Scientist: The target is a four-helix bundle copper-binding protein from Bacillales: MMFPRVHKIVQECGAMCEHMASHFLCMPDARSRIHQIQLLRDCATICETLSCYIARRSVFAKAAANLCAYICEVCGNECAKFADRESQMCSRMCLKCAQECRTFAA

The starting design is an antibody Fv: VH: QVQLVQSGAEVKKPGASVKVSCKASGYDFTDYNINWMRQAPGQGLEWMGWIFTYGGYTTYADKFQGRVTFTLDTSISTAYMELSRLRSDDTAVYYCARNSEDPTAAAYWGQGTLVTVSS VL: DVVMTQSPLSLPVTLGQPASISCRSSQSLLDSDGKADLHWYLQKPGQSPQLLIYLVSNRASGVPDRFSGSGSGTDFTLKISRVEAEDVGVYYCMQNSGRSITFGQGTKLEIK

The two are predicted to dock like this:
């Protein structure tokens, strides 16, 4: 079964964001990351939703992709504020996902 | 091959500004962040901040907040660092650096740019 | 910010002998899987810094196996099993945990 290129990217981004949110809750500096954690959870949720819409060929897939691009960009920019390797990896994945979602929605 | 080439040495007076360029080649410029470091003569390395080359988000070390600005020209794969209100203790070699794919640590460094601030 | 403290700051070594450099952080650098964001650089005379060891113990590409890193928590060590003339320079540890990047003060390694 073949899906658009963005489908795999969105699934990977969503999984990364969900993992990162859980990971940072267990870190000693979790209080300094509350905004990051909240955005990671929002990003994971919209990525999961978009993945479903792409797979079922929903008429709402492009609208969801525009929202996903915006949330991923905001989340990616928040992650970029932190030096740790997980935040930097997640930042790049979110910003790449945002670009791919914009391409898909165009 | 990954390569970062910086602009040449500069001599400035106190109160002036300097803008150092860092031209990247050998990879997709927007896939990796650019870090800026400096090293005063006979001193250790000091991190100044980074810029995320996709989207242009910047993080500045507290010491430089308000005096340093990082910018990009993605059309020519170039990052810039501008430091304003120069003082004699800003005399240093300034480096740009890119991380490797796995670690976030800076793995590819430019050749350095000597900025001399003569009082 | 996390303060990185190196010792010794000056390390004269006889060729062929081992060398050891210590780096201590002001707070724990532990990752949940034990891989701290702690790295080692060498700056040879007149050159840009080069990455030697990343994530505590992984050698960067092209780095000889006589270099090794170890440690956890707040205490980290770089070891050179047999010092060669080309190893002369200043060694820095660096951390990128949390909001900022900080370097140790540097350890100047030189041949006696």
């Amino acid at each position: 079964m073949m899906f658009p290129r963005v489908h795999k990217i969105v699934q990977e981004c969503g999984a990364m964001c969900e993992h990162m949110a859980s990971h940072f809750l267990c870190m000693p500096d979790a209080r300094s990351r509350i905004h990051q954690i909240q955005l990671l959870r929002d990003c994971a949720t919209i990525c999961e939703t978009l993945s479903c819409y792409i797979a079922r060929r929903s008429v709402f897939a492009k609208a969801a992709a525009n929202l996903c691009a915006y949330i991923c960009e905001v989340c990616g920019n928040e992650c970029a504020k932190f030096a740790d390797r997980e935040s930097q990896m997640c930042s790049r994945m979110c910003l790449k996902c945002a670009q791919e979602c914009r391409t898909f929605a165009a | 091959q990954v390569q970062l080439v910086q602009s040449g040495a500069e001599v400035k007076k106190p109160g002036a500004s300097v803008k150092v360029s860092c031209k990247a080649s050998g990879y997709d410029f927007t896939d990796y962040n650019i870090n800026w470091m400096r090293q005063a003569p006979g001193q250790g390395l000091e991190w100044m901040g980074w810029i995320f080359t996709y989207g242009g988000y910047t993080t500045y070390a507290d010491k430089f907040q308000g005096r340093v600005t990082f910018t990009l020209d993605t059309s020519i794969s170039t990052a810039y660092m501008e430091l304003s209100r120069l003082r004699s203790d800003d005399t240093a070699v300034y480096y740009c650096a890119r991380n490797s794919e796995d670690p976030t640590a800076a793995a590819y460094w430019g050749q350095g740019t000597l900025v001399t601030v003569s009082s | 910010d996390v303060v990185m403290t190196q010792s010794p700051l000056s390390l004269p070594v006889t060729l062929g002998q081992p060398a050891s450099i210590s780096c201590r952080s002001s707070q724990s650098l532990l990752d949940s899987d034990g891989k701290a964001d702690l790295h080692w650089y060498l700056q040879k005379p007149g050159q840009s810094p080069q990455l030697l060891i990343y994530l505590v113990s992984n050698r960067a590409s092209g780095v000889p196996d006589r270099f090794s890193g170890s440690g956890s928590g707040t205490d980290f060590t770089l070891k050179i099993s047999r010092v060669e003339a080309e190893d002369v320079g200043v060694y820095y540890c660096m951390q990128n945990s949390g909001r900022s990047i900080t370097f140790g003060q540097g350890t100047k390694l030189e041949i006696k």

How does it sit on the target?

Colleague: It has no reliable placement. Every structure and effect here rests on a computed prediction of the interface, not a measurement. Numbering runs sequentially along each chain, without an antibody scheme.

Scientist: Would a variant with heavy-chain D31E and T104D and light-chain K35W be preferred over the start?

Colleague: No, the start is predicted to bind better. Neither design settles into a dependable pose, so contacts cannot explain why.

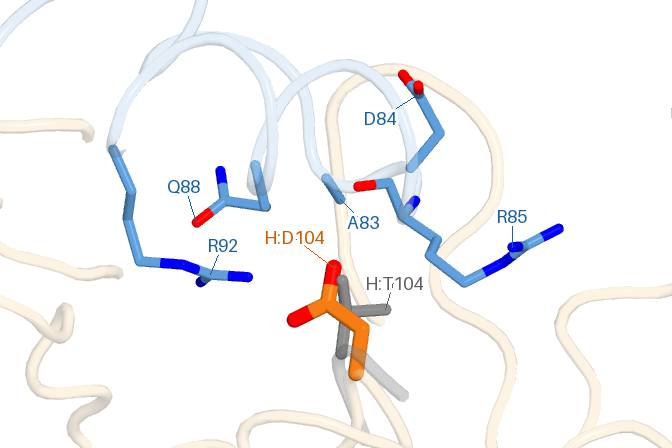
Heavy-chain T104D near target R85 and Q88, with the old side chain gray, the new one orange and target residues blue. Here and below, any dashes link polar atoms that lie close in one sampled model; only those that persist from model to model count as bonds in the text.

Scientist: Heavy-chain D31Q with light-chain D31N and R99I: keep or toss?

Colleague: Toss; predicted binding worsens. Three loop charges disappear, but the placement stays too uncertain to interpret.

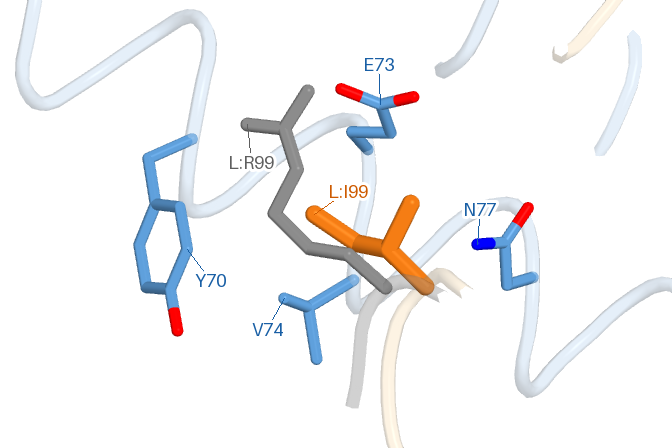
Light-chain R99I near target Y70, E73 and V74, with the old binder laid onto the new pose.

Scientist: Do light-chain S32L, N96M and S97M compromise binding?

Colleague: Yes, they are predicted to. Hydrophobic side chains replace polar ones in CDR-L1 and CDR-L3, again without a pose that could explain the result.

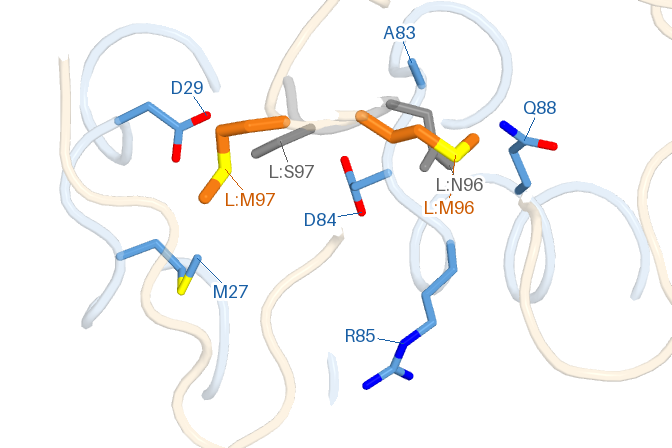
Light-chain N96M and S97M near target M27, A83 and D84.

Scientist: Does heavy-chain G55R make this a weaker binder?

Colleague: Stronger, in fact, by prediction, and it becomes the current lead. A definite pose emerges, with this CDR-H2 arginine forming a salt bridge to target E73, despite target R102's positive charge nearby. Glycine has no side chain to offer, so the new charge pair plausibly anchors the loop.

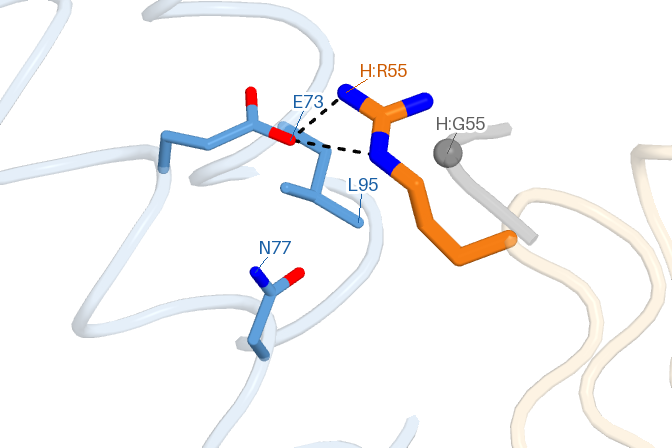
Heavy-chain G55R with target E73, N77 and L95.

Scientist: Would heavy-chain F52N, R55S and Y57N be preferred over the current lead?

Colleague: No, the lead is predicted to bind better. Heavy-chain F52 rests against target A80, S91, R92 and L95, whereas asparagine only grazes S91 and R92. Serine loses the bridge to target E73, while position 57 keeps its hydrogen bond to target N77. Either loss could be responsible.

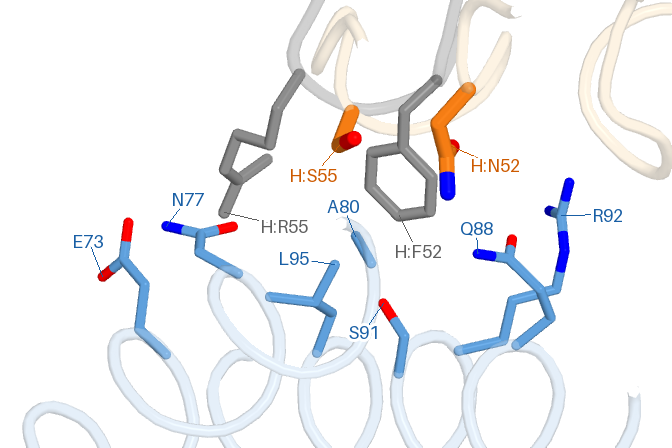
Heavy-chain F52N and R55S with target E73, A80, S91, R92 and L95.

Scientist: Heavy-chain D31R and D102G with light-chain G98E: keep or toss?

Colleague: Toss; predicted binding worsens greatly, and the pose becomes uncertain. In the lead, heavy-chain D31 and light-chain G98 make backbone hydrogen bonds to target R92 and A83 respectively, while heavy-chain D102 brushes target R85. Glutamate may not fit where glycine approaches so closely, but that substitution is not isolated.

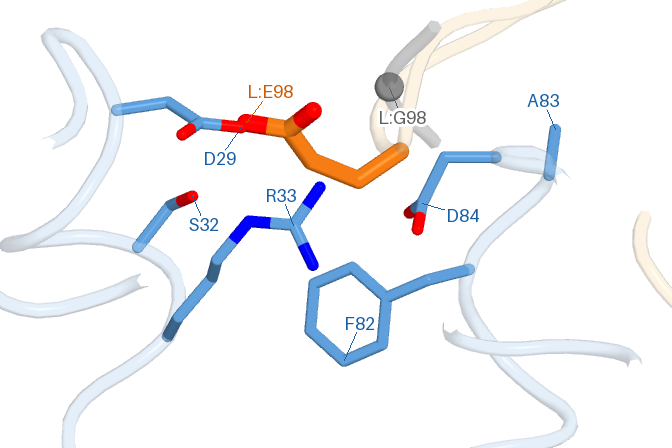
Light-chain G98E near target F82, A83 and D84, with the variant laid onto the earlier design's pose.

Scientist: Does heavy-chain F52H with light-chain S32T and L55Q compromise binding?

Colleague: Yes, severely in the prediction, leaving no trustworthy pose. In the lead, light-chain S32 hydrogen-bonds to target H19, H23 and E86, and light-chain L55 lies against target R85. Threonine might crowd that network, while histidine and glutamine make two packing positions more polar.

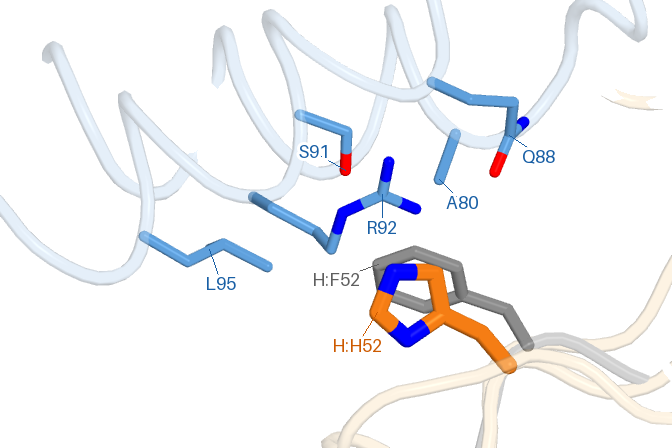
Heavy-chain F52H with target A80, S91, R92 and L95.

Scientist: Is the binder weaker with heavy-chain N33R and T104S and light-chain D37L?

Colleague: Yes, it is predicted to be far weaker. In the lead, heavy-chain N33 hydrogen-bonds to target Q88 and R92, heavy-chain T104 meets target R85, and light-chain D37 skims target D84 and R85. The variant cannot be placed reliably, so the cause is unclear.

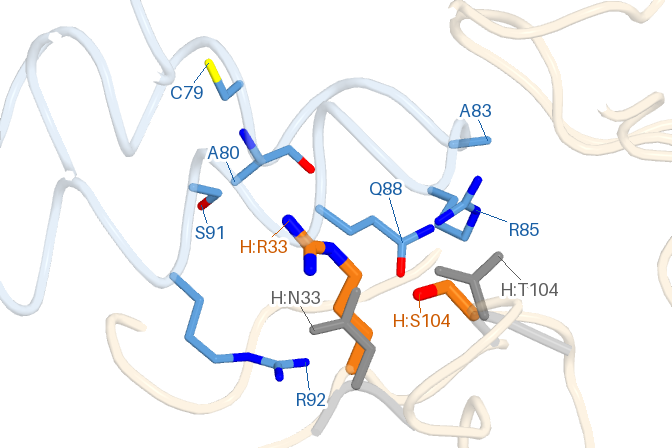
Heavy-chain N33R and T104S with target R85, Q88 and R92.

Scientist: Would heavy-chain Y57V, N99W and T104S be preferred?

Colleague: Yes, this variant is predicted to bind better and becomes the current lead. In CDR-H3, tryptophan reaches target A83 and Q88, where asparagine made no lasting contact. Valine gives up the hydrogen bond to target N77 but nestles against N77 and K81, and heavy-chain W50 gains a hydrogen bond to target A80's backbone. These gains may outweigh position 104's lost contact with target R85.

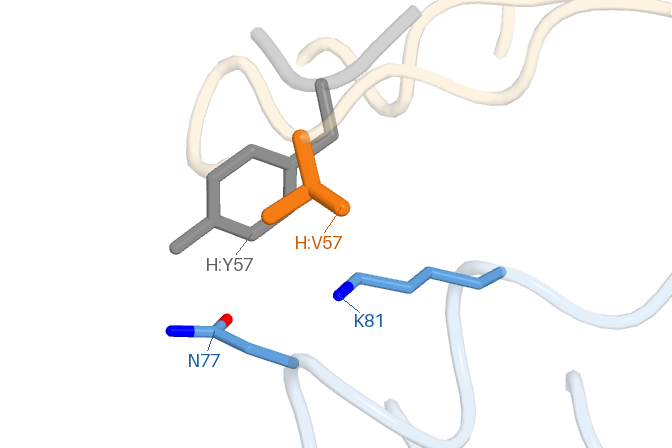
Heavy-chain Y57V with target N77 and K81.

Scientist: Heavy-chain N33R and Y54N with light-chain D33E: keep or toss?

Colleague: Keep; predicted binding improves, giving a new lead. The CDR-H1 arginine retains the hydrogen bond to target Q88 and adds packing there, but trades the bond to target R92 for a like-charge encounter. Heavy-chain position 54 lets go of target L95, and the glutamate only grazes target E86. These contacts do not readily explain the gain.

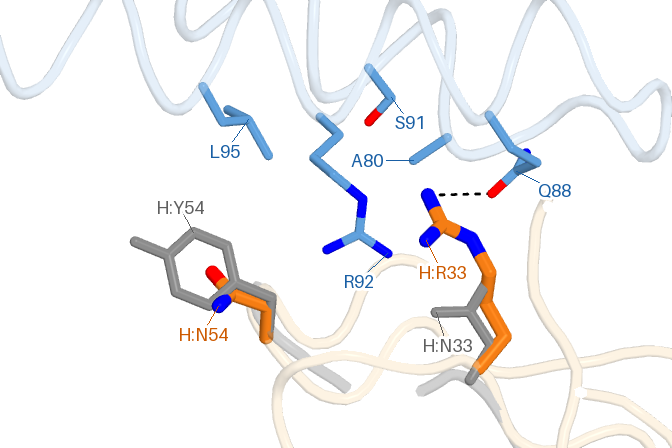
Heavy-chain N33R and Y54N with target Q88, R92 and L95.

Scientist: Does heavy-chain E101F with light-chain K35I and D37L compromise binding?

Colleague: Yes, predicted binding falls sharply. Two salt bridges vanish: heavy-chain E101 to target R92, and light-chain D37 to target R85. Phenylalanine contacts only target Q88, and isoleucine, like the lysine before it, hardly reaches R85. Leucine sits against target D84 and R85 but cannot balance the arginine's charge, which may contribute.

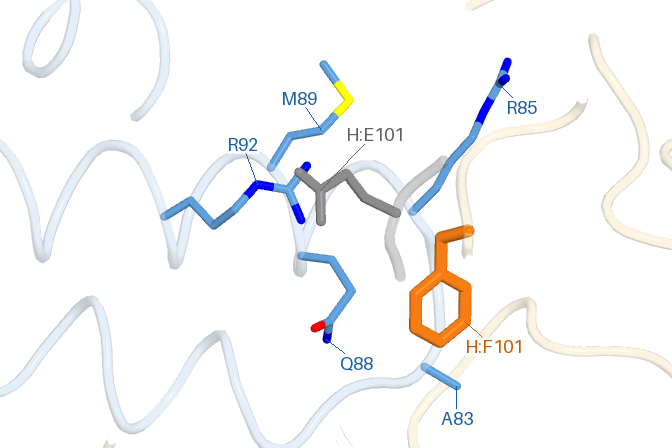
Heavy-chain E101F with target R85, Q88, M89 and R92.

Scientist: Do heavy-chain E101F and P103K with light-chain S100Y make a weaker binder?

Colleague: No, a stronger one is predicted, and it becomes the current lead. Here phenylalanine spreads across target Q88, M89 and R92, while the lysine and tyrosine make no consistent contact. Target R85 loses the proline but gains packing from heavy-chain S104 and a salt bridge from light-chain E33. So the effect of E101F may depend on the accompanying substitutions, or those may drive both results.

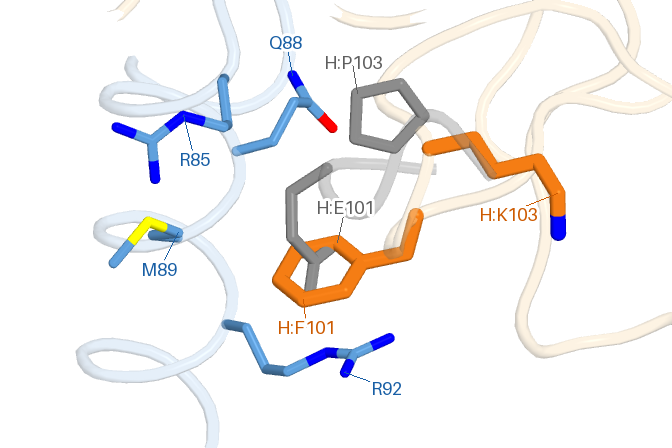
Heavy-chain E101F and P103K with target R85, Q88, M89 and R92.

Scientist: Would heavy-chain F52T and A106P with light-chain D37L be preferred?

Colleague: No, the current lead is expected to bind better. Threonine loses target L95 and scarcely reaches A80. Leucine still touches target D84 but loses the packing on R85 and the hydrogen bond to its backbone. Position 106 has no stable target contact either way, so the other substitutions seem likelier causes.

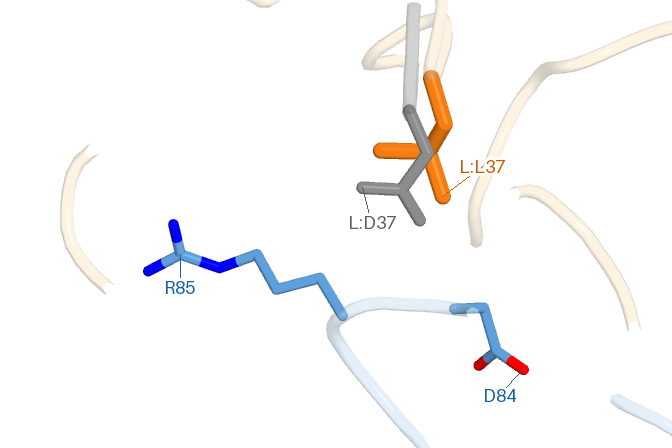
Light-chain D37L with target D84 and R85.

Scientist: Light-chain K35A: keep or toss?

Colleague: Either; predicted binding is about the same, so the lead stays. Alanine removes a positive charge near target R85, but light-chain E33 loses its salt bridge there, and the effects may cancel. Heavy-chain W99 also takes over from heavy-chain R33 at target Q88.

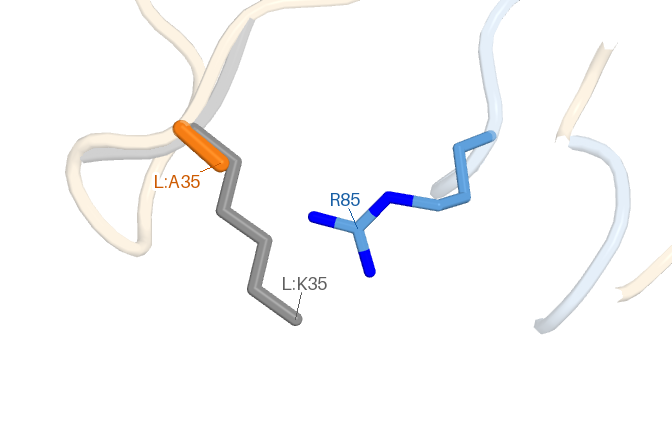
Light-chain K35A with target R85.

Scientist: Does heavy-chain T59S with light-chain N96V and S97G compromise binding?

Colleague: Yes, this trial brings a large predicted loss. Serine preserves the hydrogen bond to target K81's backbone. Valine, however, loses asparagine's bonds to the backbone of target A83 and D84, and glycine loses a backbone bond to target R33. That points toward CDR-L3 as the cause.

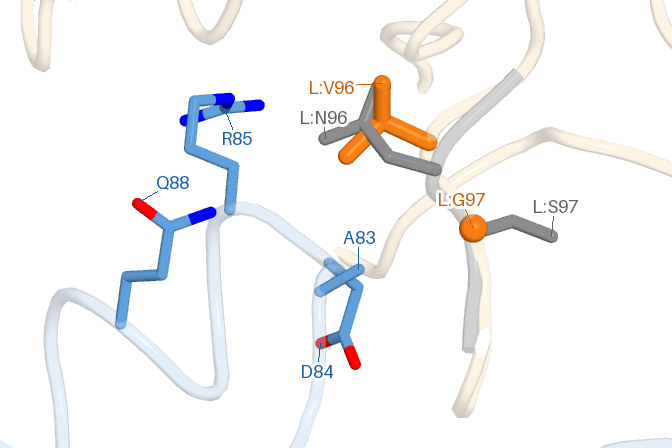
Light-chain N96V and S97G with target A83 and D84.

Scientist: Which design is best overall?

Colleague: The current lead: VH: QVQLVQSGAEVKKPGASVKVSCKASGYDFTDYRINWMRQAPGQGLEWMGWIFTNRGVTTYADKFQGRVTFTLDTSISTAYMELSRLRSDDTAVYYCARWSFDKSAAAYWGQGTLVTVSS VL: DVVMTQSPLSLPVTLGQPASISCRSSQSLLDSEGKADLHWYLQKPGQSPQLLIYLVSNRASGVPDRFSGSGSGTDFTLKISRVEAEDVGVYYCMQNSGRYITFGQGTKLEIK

It carries heavy-chain N33R, Y54N, G55R, Y57V, N99W, E101F, P103K and T104S, plus light-chain D33E and S100Y. Its interface is confidently modelled, and its predicted binding is far better than the start's.

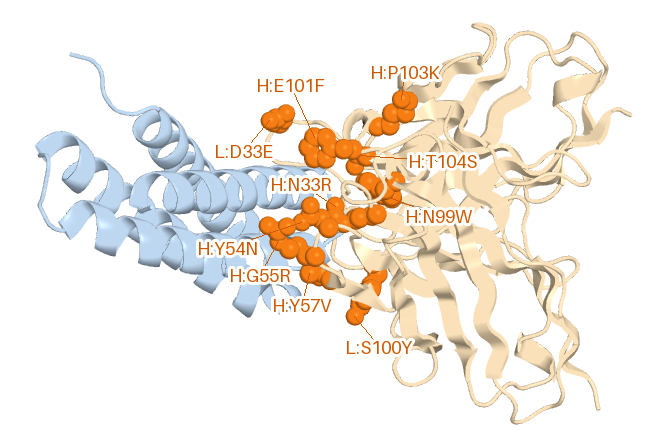
The final complex, with the target pale blue, the binder pale orange and side chains that differ from the start as orange spheres.

Scientist: What does this target want from a binder?

Colleague: The predictions favor arginine at heavy-chain 55 facing target E73, the only gain traced to one substitution. Along the helices, they favor phenylalanines at heavy-chain 52, against target A80 and L95, and 101, across target Q88, M89 and R92, with heavy-chain R33 or W99 hydrogen-bonding to Q88.

From the light chain they favor polar contacts: acidic residues at 31, 33 and 37 around target R85, serine at 32 beside target H19 and E86, and asparagine at 96 and glycine at 98 against the backbone of target A83 and D84.

They disfavor smaller or more polar residues at heavy-chain 52, leucine at light-chain 37, and disturbing light-chain 96 to 98. Those warnings are inferences from grouped substitutions, and heavy-chain N33R, E101F and T104S each appear in both a losing and a winning group.